# Shaping an antibody Fv against a DUF982 protein

The target, a DUF982 domain-containing protein from Hyphomicrobiales: MTQGWFSRPVEVAVGVAGSIRHISNAQQAVELLTGQWRDAGSVLHGAALRACRRAMTGDVPADNAREAFISAAREAHVLIE

The starting antibody Fv: VH: QVQLQESGPGLVKPSETLSLTCTVSGFIDEDDEFHWVRQAPGKGLEWLGVIYVDGGTDYNTPFTSRLTISVDTSKNQFSLKLSSVTAADTAVYYCARGGVGPLEHWGQGTLVTVSS VL: EIVLTQSPDFQSVTPKEKVTITCRASQSVASNLHWYQQKPDQSPKLLIKHATTLVSGIPSRFSGSGSGTDFTLTINSLEAEDAATYYCQQALTGLVTFGQGTKLEIK

In silico complex, binder last:
């Protein structure tokens, strides 16, 4: 298993203070998606989680997981664009 | 090598429930996804839905009220039930195995005809 | 919903020629775009996964390119057995869609 490094980080707002976090790989994305995720159980949340886990096993390109994570983060209103 | 095989009745009457089973040979990984795809004669591929090993499902929007996909891990099988069928549901039905993206392994398909 | 639009719907081609089929997504899918070949009375067969990765056992005359919204399948020297219908497919959002298909015929 690998961390699934993205070619470019994804910036997200975390916590009540809205601190900006740089998510640089699929492992970091999985940690966030499995924590206190606003839209847990949505189709996009599930797709992002599965894609990121598969990127860590090398079955999915990491940047495909990055795009799936961006879609979930946008739905959850935490994506910094 | 992974193989999938569809089975079930080839003829179903209108308004009844179409019921198919896909038997999976080989090892099932907890990350596997099992899909149903159909193809009406002379038409393109139409995705119906997916079931995950944990029993979760996602259905294509037009089918959410009529479609049920289920899994029986003790038999390495997953099933499709499509209720209230009409002639428009006549198609070749494929089961397929993949994960987050491509459908890597396909069954040979089974024709289901909806006719009085 | 992500719509995939293939072009052309039909193409009649001569053996040994280069063939190009395009697929356009209604929104970015990064490299979550896959190509299938389907011969008459057969199941679809995966050719290219993740836009550019040739599946093991598929002839090297097949190649894929593109990312984002515009994708291309190329057959660099068409063989008679390549007469088939080709589909693109995406699953970025977990809900799968297919393009409408492109039928290739041999002159």
């Amino acid at each position: 298993m690998t961390q699934g490094w993205f070619s470019r980080p994804v910036e997200v707002a975390v916590g009540v203070a809205g601190s900006i976090r740089h998510i640089s790989n699929a492992q970091q994305a999985v940690e966030l998606l499995t924590g206190q995720w606003r839209d847990a159980g949505s189709v996009l949340h599930g797709a992002a989680l599965r894609a990121c886990r598969r990127a860590m096993t090398g079955d999915v390109p990491a940047d495909n997981a990055r795009e799936a994570f961006i879609s979930a983060a946008r739905e959850a209103h935490v994506l910094i664009e | 090598q992974v193989q999938l095989q569809e089975s079930g009745p080839g003829l179903v009457k209108p308004s009844e429930t179409l019921s198919l089973t896909c038997t999976v040979s080989g090892f099932i990984d907890e990350d596997d996804e099992f899909h149903w795809v159909r193809q009406a004669p002379g038409k393109g591929l139409e995705w119906l839905g997916v079931i995950y090993v944990d029993g979760g499902t996602d259905y294509n929007t037009p089918f959410t009220s009529r479609l049920t996909i289920s899994v029986d891990t003790s038999k390495n099988q997953f099933s499709l039930k499509l209720s209230s069928v009409t002639a428009a549901d006549t198609a070749v039905y494929y089961c397929a195995r993949g994960g987050v993206g491509p459908l890597e392994h396909w069954g040979q398909g089974t024709l289901v005809t909806v006719s009085s | 919903e992500i719509v995939l639009t293939q072009s052309p719907d039909f193409q009649s081609v001569t053996p040994k020629e280069k063939v190009t089929i395009t697929c356009r997504a209604s929104q970015s899918v990064a490299s979550n775009l896959h190509w299938y070949q389907q011969k008459p009375d057969q199941s679809p067969k995966l050719l290219i996964k993740h836009a550019t990765t040739l599946v093991s056992g598929i002839p090297s005359r097949f190649s894929g390119s593109g990312s984002g919204t515009d994708f291309t399948l190329t057959i660099n020297s068409l063989e008679a057995e390549d007469a088939a219908t080709y589909y693109c497919q995406q699953a970025l959002t977990g809900l799968v869609t297919f393009g409408q298909g492109t039928k290739l015929e041999i002159k």

The site is mostly helical. The heavy chain faces basic R50 and R54, while the light chain covers hydrophobic V43 and L44 and a stretch bearing N64, E67 and A68. A loop carrying D59, V60 and P61 links the two helices.

Binder residues take the prefix H: or L: for the heavy or light chain, and target residues have none. Numbering is sequential along each chain rather than by an antibody scheme. All complexes here are modeled, and the binding outcomes are predicted from them, not measured.

## CDR-H3 and CDR-L1

The first candidate carries H:V100→R in CDR-H3, where valine rests against R50, A51, R54 and V60. It is predicted to bind better and becomes the template, the design on which further edits are made. Arginine trades those contacts for packing and a salt bridge with D59, and L:S31 gains a hydrogen bond to N64. Reaching the loop's negative charge probably outweighs the lost packing.

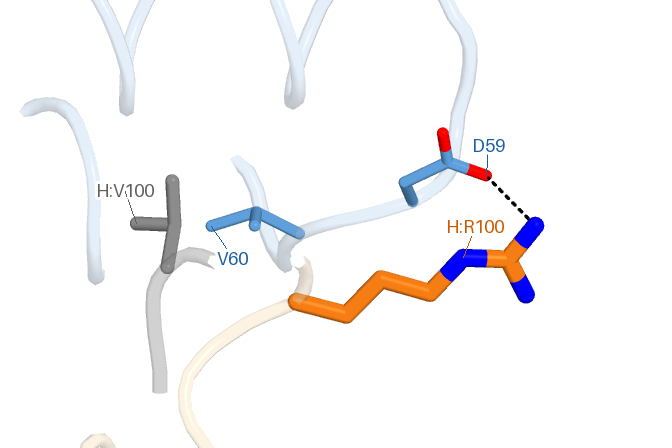
H:V100→R near D59 and V60, with the old side chain in gray, the new in orange and target residues in blue. Only one of the repeated predictions is pictured each time, with dashes for its possible hydrogen bonds; the text follows the consensus of the predictions, so the two can differ.

L:A30→D replaces a CDR-L1 alanine lying against N64 and E67. The candidate is far inferior by the score. No reliable pose emerges, so repulsion between aspartate and E67 is only a plausible explanation.

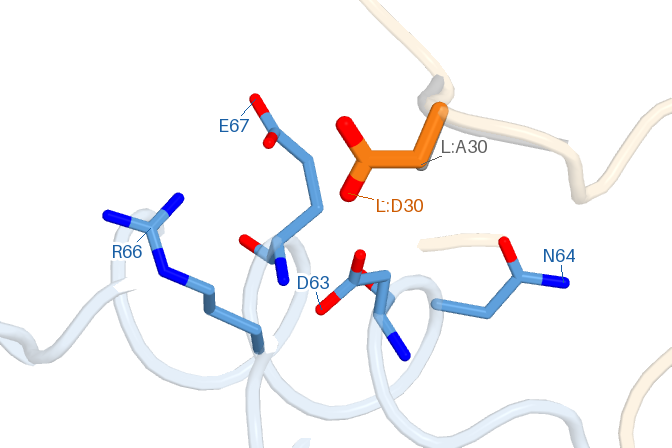
L:A30→D overlaid on the template's pose, beside D63, N64, R66 and E67.

Next door, L:S31→L changes a serine that hydrogen-bonds to N64 through both backbone and side chain. This edit is expected to enhance affinity greatly, and it is kept. Leucine preserves the backbone bond and leans on P61, suggesting that covering the nonpolar proline ring is worth more than the hydroxyl's bond.

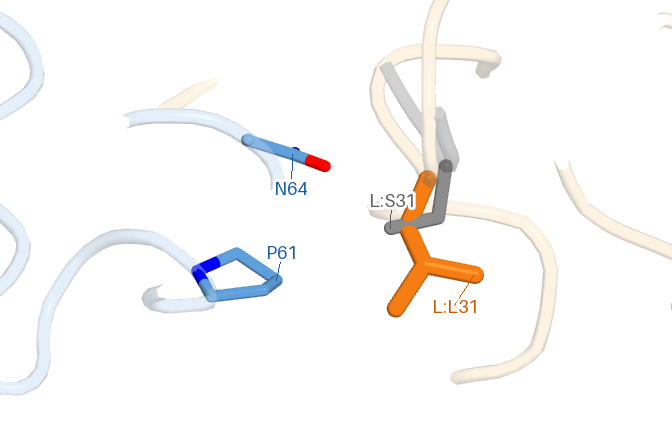
L:S31→L with P61 and N64.

L:N32→D alters a residue whose backbone also bonds to N64. The candidate is predicted to bind worse and is set aside. The bond survives and L:L92 gains contact with N64, so the contacts do not explain the decline.

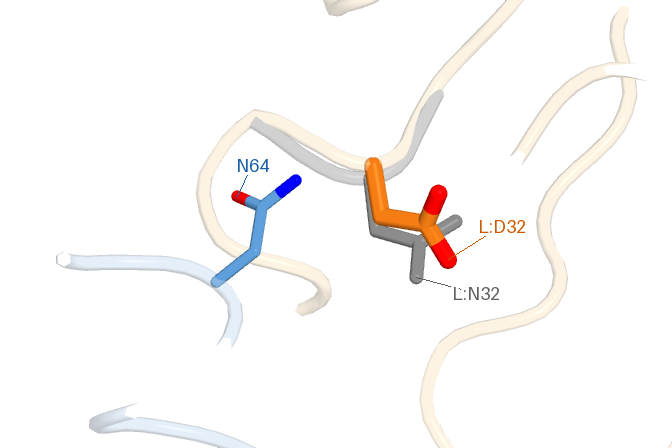
L:N32→D beside N64.

Back in CDR-H3, H:G99→Q adds a side chain to a glycine whose backbone bonds to R54. A large reduction in affinity is expected. The binder cannot be placed with confidence; the loop may need glycine's small size or its freedom to adopt unusual backbone angles.

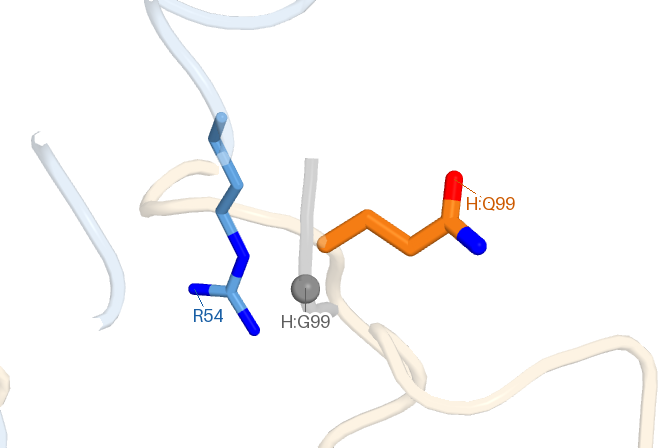
H:G99→Q overlaid on the template's pose, near R54.

## Around D59 and R50

In CDR-L2, L:H50→F replaces a histidine that bonds to the backbone of D59 and touches V60 and P61. By the score, the result is far inferior. Phenylalanine retains only the P61 contact, and the salt bridges from H:E33 to R50 and from H:R100 to D59 disappear. A larger ring without histidine's polar nitrogens may disturb how both chains sit.

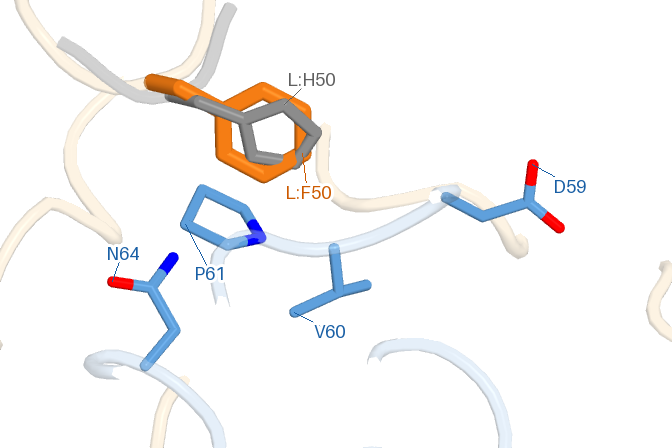
L:H50→F with D59, V60, P61 and N64.

H:D31→Q neutralizes a CDR-H1 aspartate that makes a backbone bond to R54 and lies near the like-charged D59. This candidate is predicted to bind worse. Glutamine keeps the bond and removes the charge conflict, but H:E33 loses its salt bridge to R50, which may cost more than the relief gains.

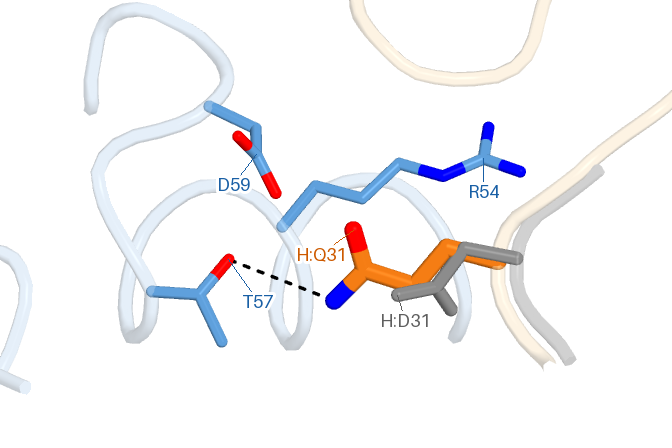
H:D31→Q near R54, T57 and D59.

The next candidate combines H:D58→N in CDR-H2 with L:N32→D. The original H:D58 touches V43 and forms a salt bridge with R50, while L:N32 makes its backbone bond to N64. The pair is superior by the score, and both edits enter the template.

H:N58 stays against V43 without the salt bridge, and L:D32 keeps the backbone bond. Elsewhere, L:S28 now meets E67 and L:L92 meets N64. Since L:N32→D alone is unfavorable, the gain seems to need H:D58→N, by itself or in cooperation. Releasing R50 may let the light chain settle more closely.

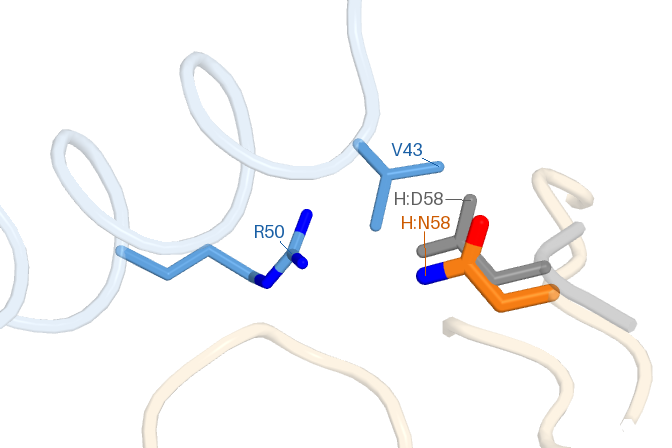
H:D58→N with V43 and R50.

## The light chain along the helices

H:G99→L and L:L31→S come together, changing the glycine bonded to R54 and the leucine that covers P61 and bonds to N64. Predicted binding is much worse. H:L99 finds no stable contact, while L:S31 keeps the backbone bond and exchanges P61 for a second bond to N64. Earlier single edits suggest that both positions are sensitive, but their shares here cannot be separated.

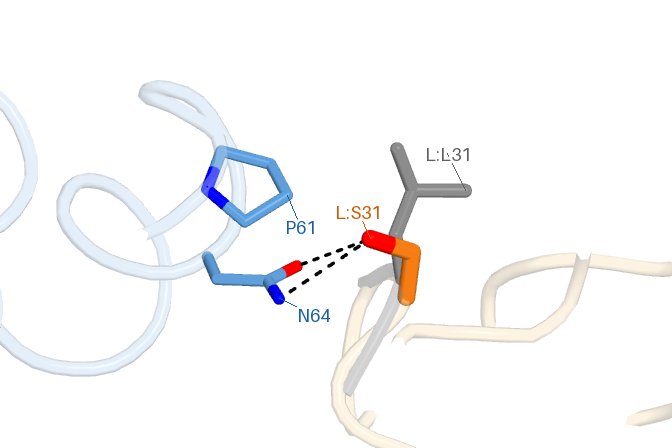
L:L31→S beside P61 and N64.

L:D32→Y puts an aromatic ring where aspartate makes only a backbone bond to N64. The edit is expected to reduce affinity sharply. The modeled pose is uncertain, though tyrosine may simply be too bulky for a place that accommodates asparagine or aspartate.

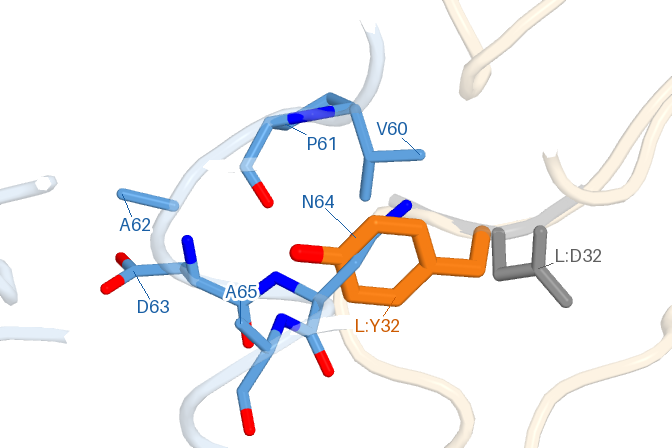
L:D32→Y overlaid on the template's pose, along target residues V60 to A65.

In CDR-L3, L:T93→V changes a threonine resting on L44. Predicted binding is about the same, and the template keeps threonine. The similarly shaped valine also touches L44, so the hydroxyl appears to matter little.

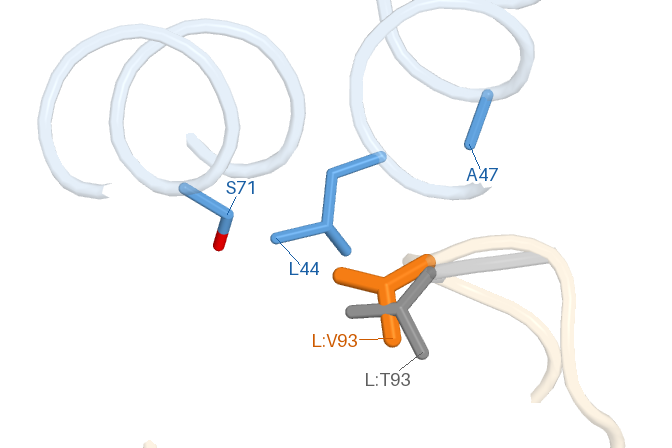
L:T93→V with L44, A47 and S71.

L:S28→R replaces a CDR-L1 serine that touches E67 and hydrogen-bonds to it. The candidate is roughly level by the score, and serine stays. Arginine maintains contact and forms a salt bridge with E67, whose benefit may be offset by the cost of ordering a long, well-hydrated side chain.

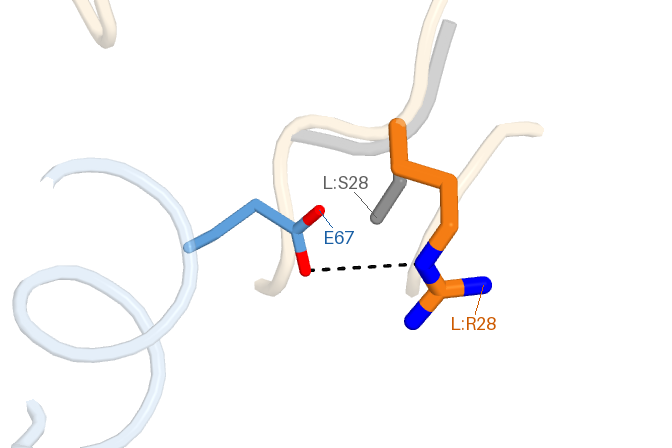
L:S28→R beside E67.

## The rings of CDR-L2 and CDR-H2

L:H50→V removes the histidine ring, which in the current template lies against P61. This candidate is predicted to bind far worse. The binder adopts a different pose, with valine merely grazing T34. Taken with the phenylalanine result, this suggests that hydrophobicity cannot replace histidine's combination of shape and polarity.

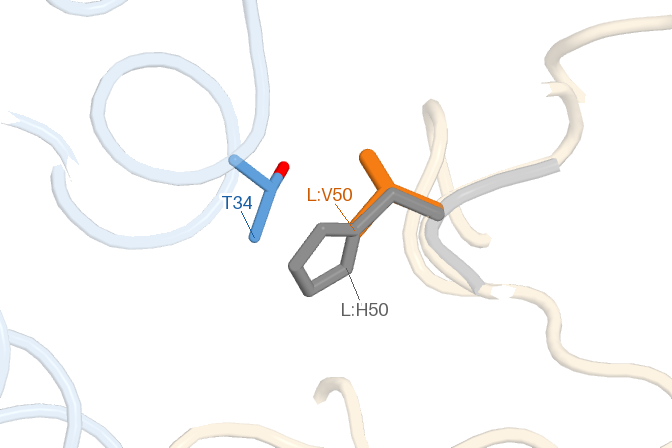
L:H50→V near T34, with the template overlaid on the candidate's pose.

H:Y52→V shortens a tyrosine that both lies against R50 and hydrogen-bonds to it. Reduced affinity is expected. Valine scarcely reaches R50, and although H:D31 is no longer close to D59, that relief apparently cannot repay the loss of the ring and hydroxyl.

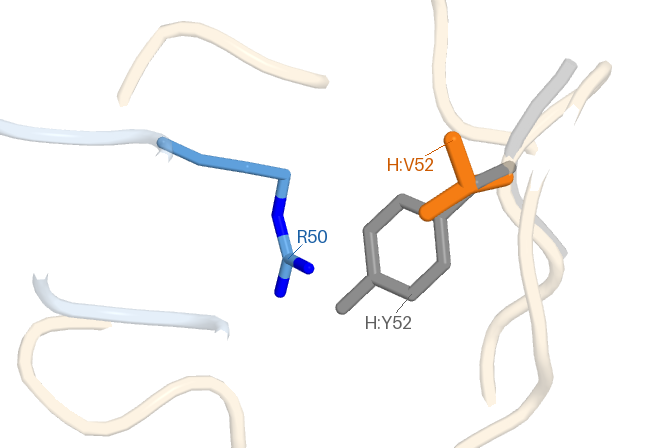
H:Y52→V with R50.

## CDR-L3 and the neighboring heavy chain

L:L92→G removes a side chain spanning N64, E67 and A68. The result is far inferior by the score. Glycine only brushes A47 and A68, and packing is also lost between L:S28 and E67, L:A30 and N64, and L:L95 and V43. The leucine probably seats the surrounding light-chain loops as well as itself.

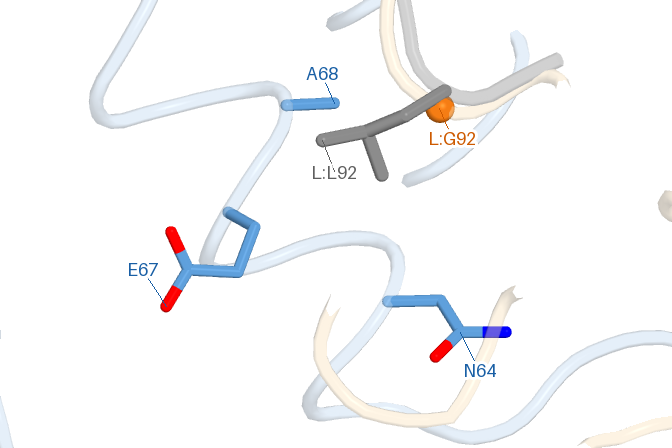
L:L92→G with N64, E67 and A68.

L:G94→S enlarges a glycine that makes only glancing contact with A47 and R50. Binding is predicted to be much worse. The pose changes, and serine touches R53 and bonds to T57. These contacts belong to a different arrangement, and the original one may have no room for a side chain here.

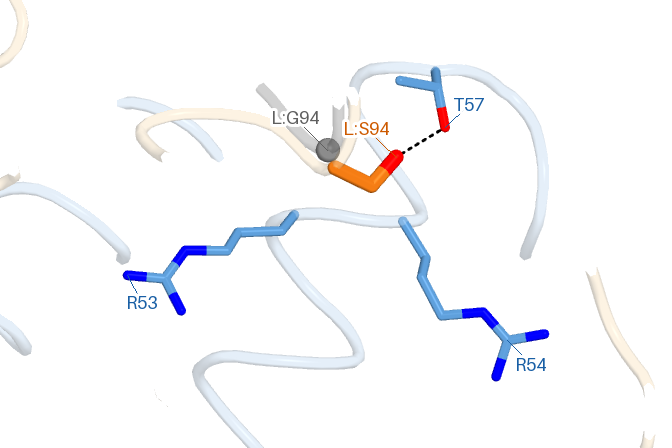
L:G94→S near R53, R54 and T57, with the template overlaid on the candidate's pose.

H:N58→D and H:R100→I together change the asparagine on V43 and the arginine paired with D59. They are expected to reduce affinity greatly. H:D58 keeps V43 and regains the R50 salt bridge, while H:I100 leaves D59 for R50 and A51. Losing the D59 pairing is a likely cause, given arginine's earlier advantage over valine, but either edit may contribute.

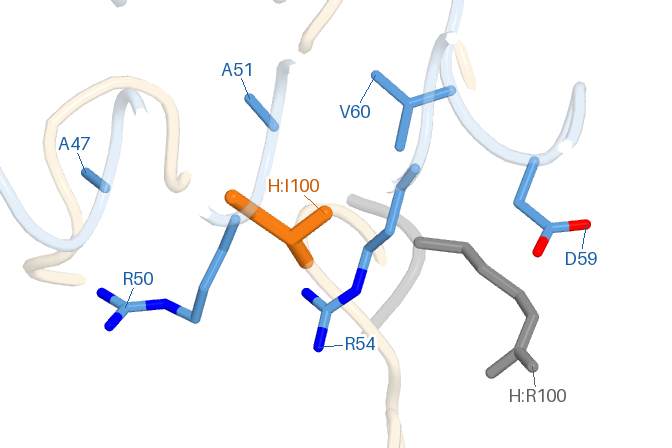
H:R100→I among A47, R50, A51, R54, D59 and V60.

## The whole interface

The best design carries H:D58→N, H:V100→R, L:S31→L and L:N32→D. It is predicted to bind far better than the start, and its interface is modeled with confidence.

Its sequence: VH: QVQLQESGPGLVKPSETLSLTCTVSGFIDEDDEFHWVRQAPGKGLEWLGVIYVDGGTNYNTPFTSRLTISVDTSKNQFSLKLSSVTAADTAVYYCARGGRGPLEHWGQGTLVTVSS VL: EIVLTQSPDFQSVTPKEKVTITCRASQSVALDLHWYQQKPDQSPKLLIKHATTLVSGIPSRFSGSGSGTDFTLTINSLEAEDAATYYCQQALTGLVTFGQGTKLEIK

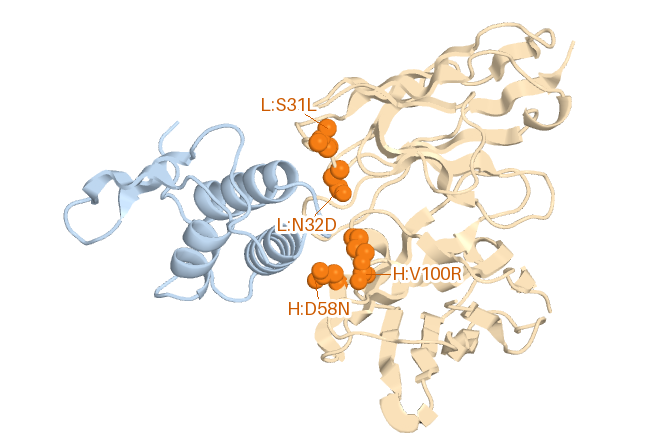
The final complex, with the target in pale blue, the binder in pale orange and side chains that differ from the start as orange spheres.

At the target's loop, the predictions favor arginine at H:100 to pair with D59, and leucine at L:31 and histidine at L:50 to cover P61. Along the helices, they favor leucine at L:92 across N64, E67 and A68, and tyrosine at H:52 against R50. R54 is held by the backbones of H:D31 and H:G99 and, in the final model, a salt bridge from H:E33. Neutral asparagine at H:58 and aspartate at L:32 are supported as a pair.

There is some latitude at L:28 and L:93, where arginine and valine, respectively, leave predicted binding about the same. The predictions argue against adding side chains at H:G99 or L:G94, an acid at L:30 or a large ring at L:32, and against trimming L:L92 or H:Y52. They also caution that an extra hydrogen bond or salt bridge need not help, so each is best judged alongside the packing and pose around it.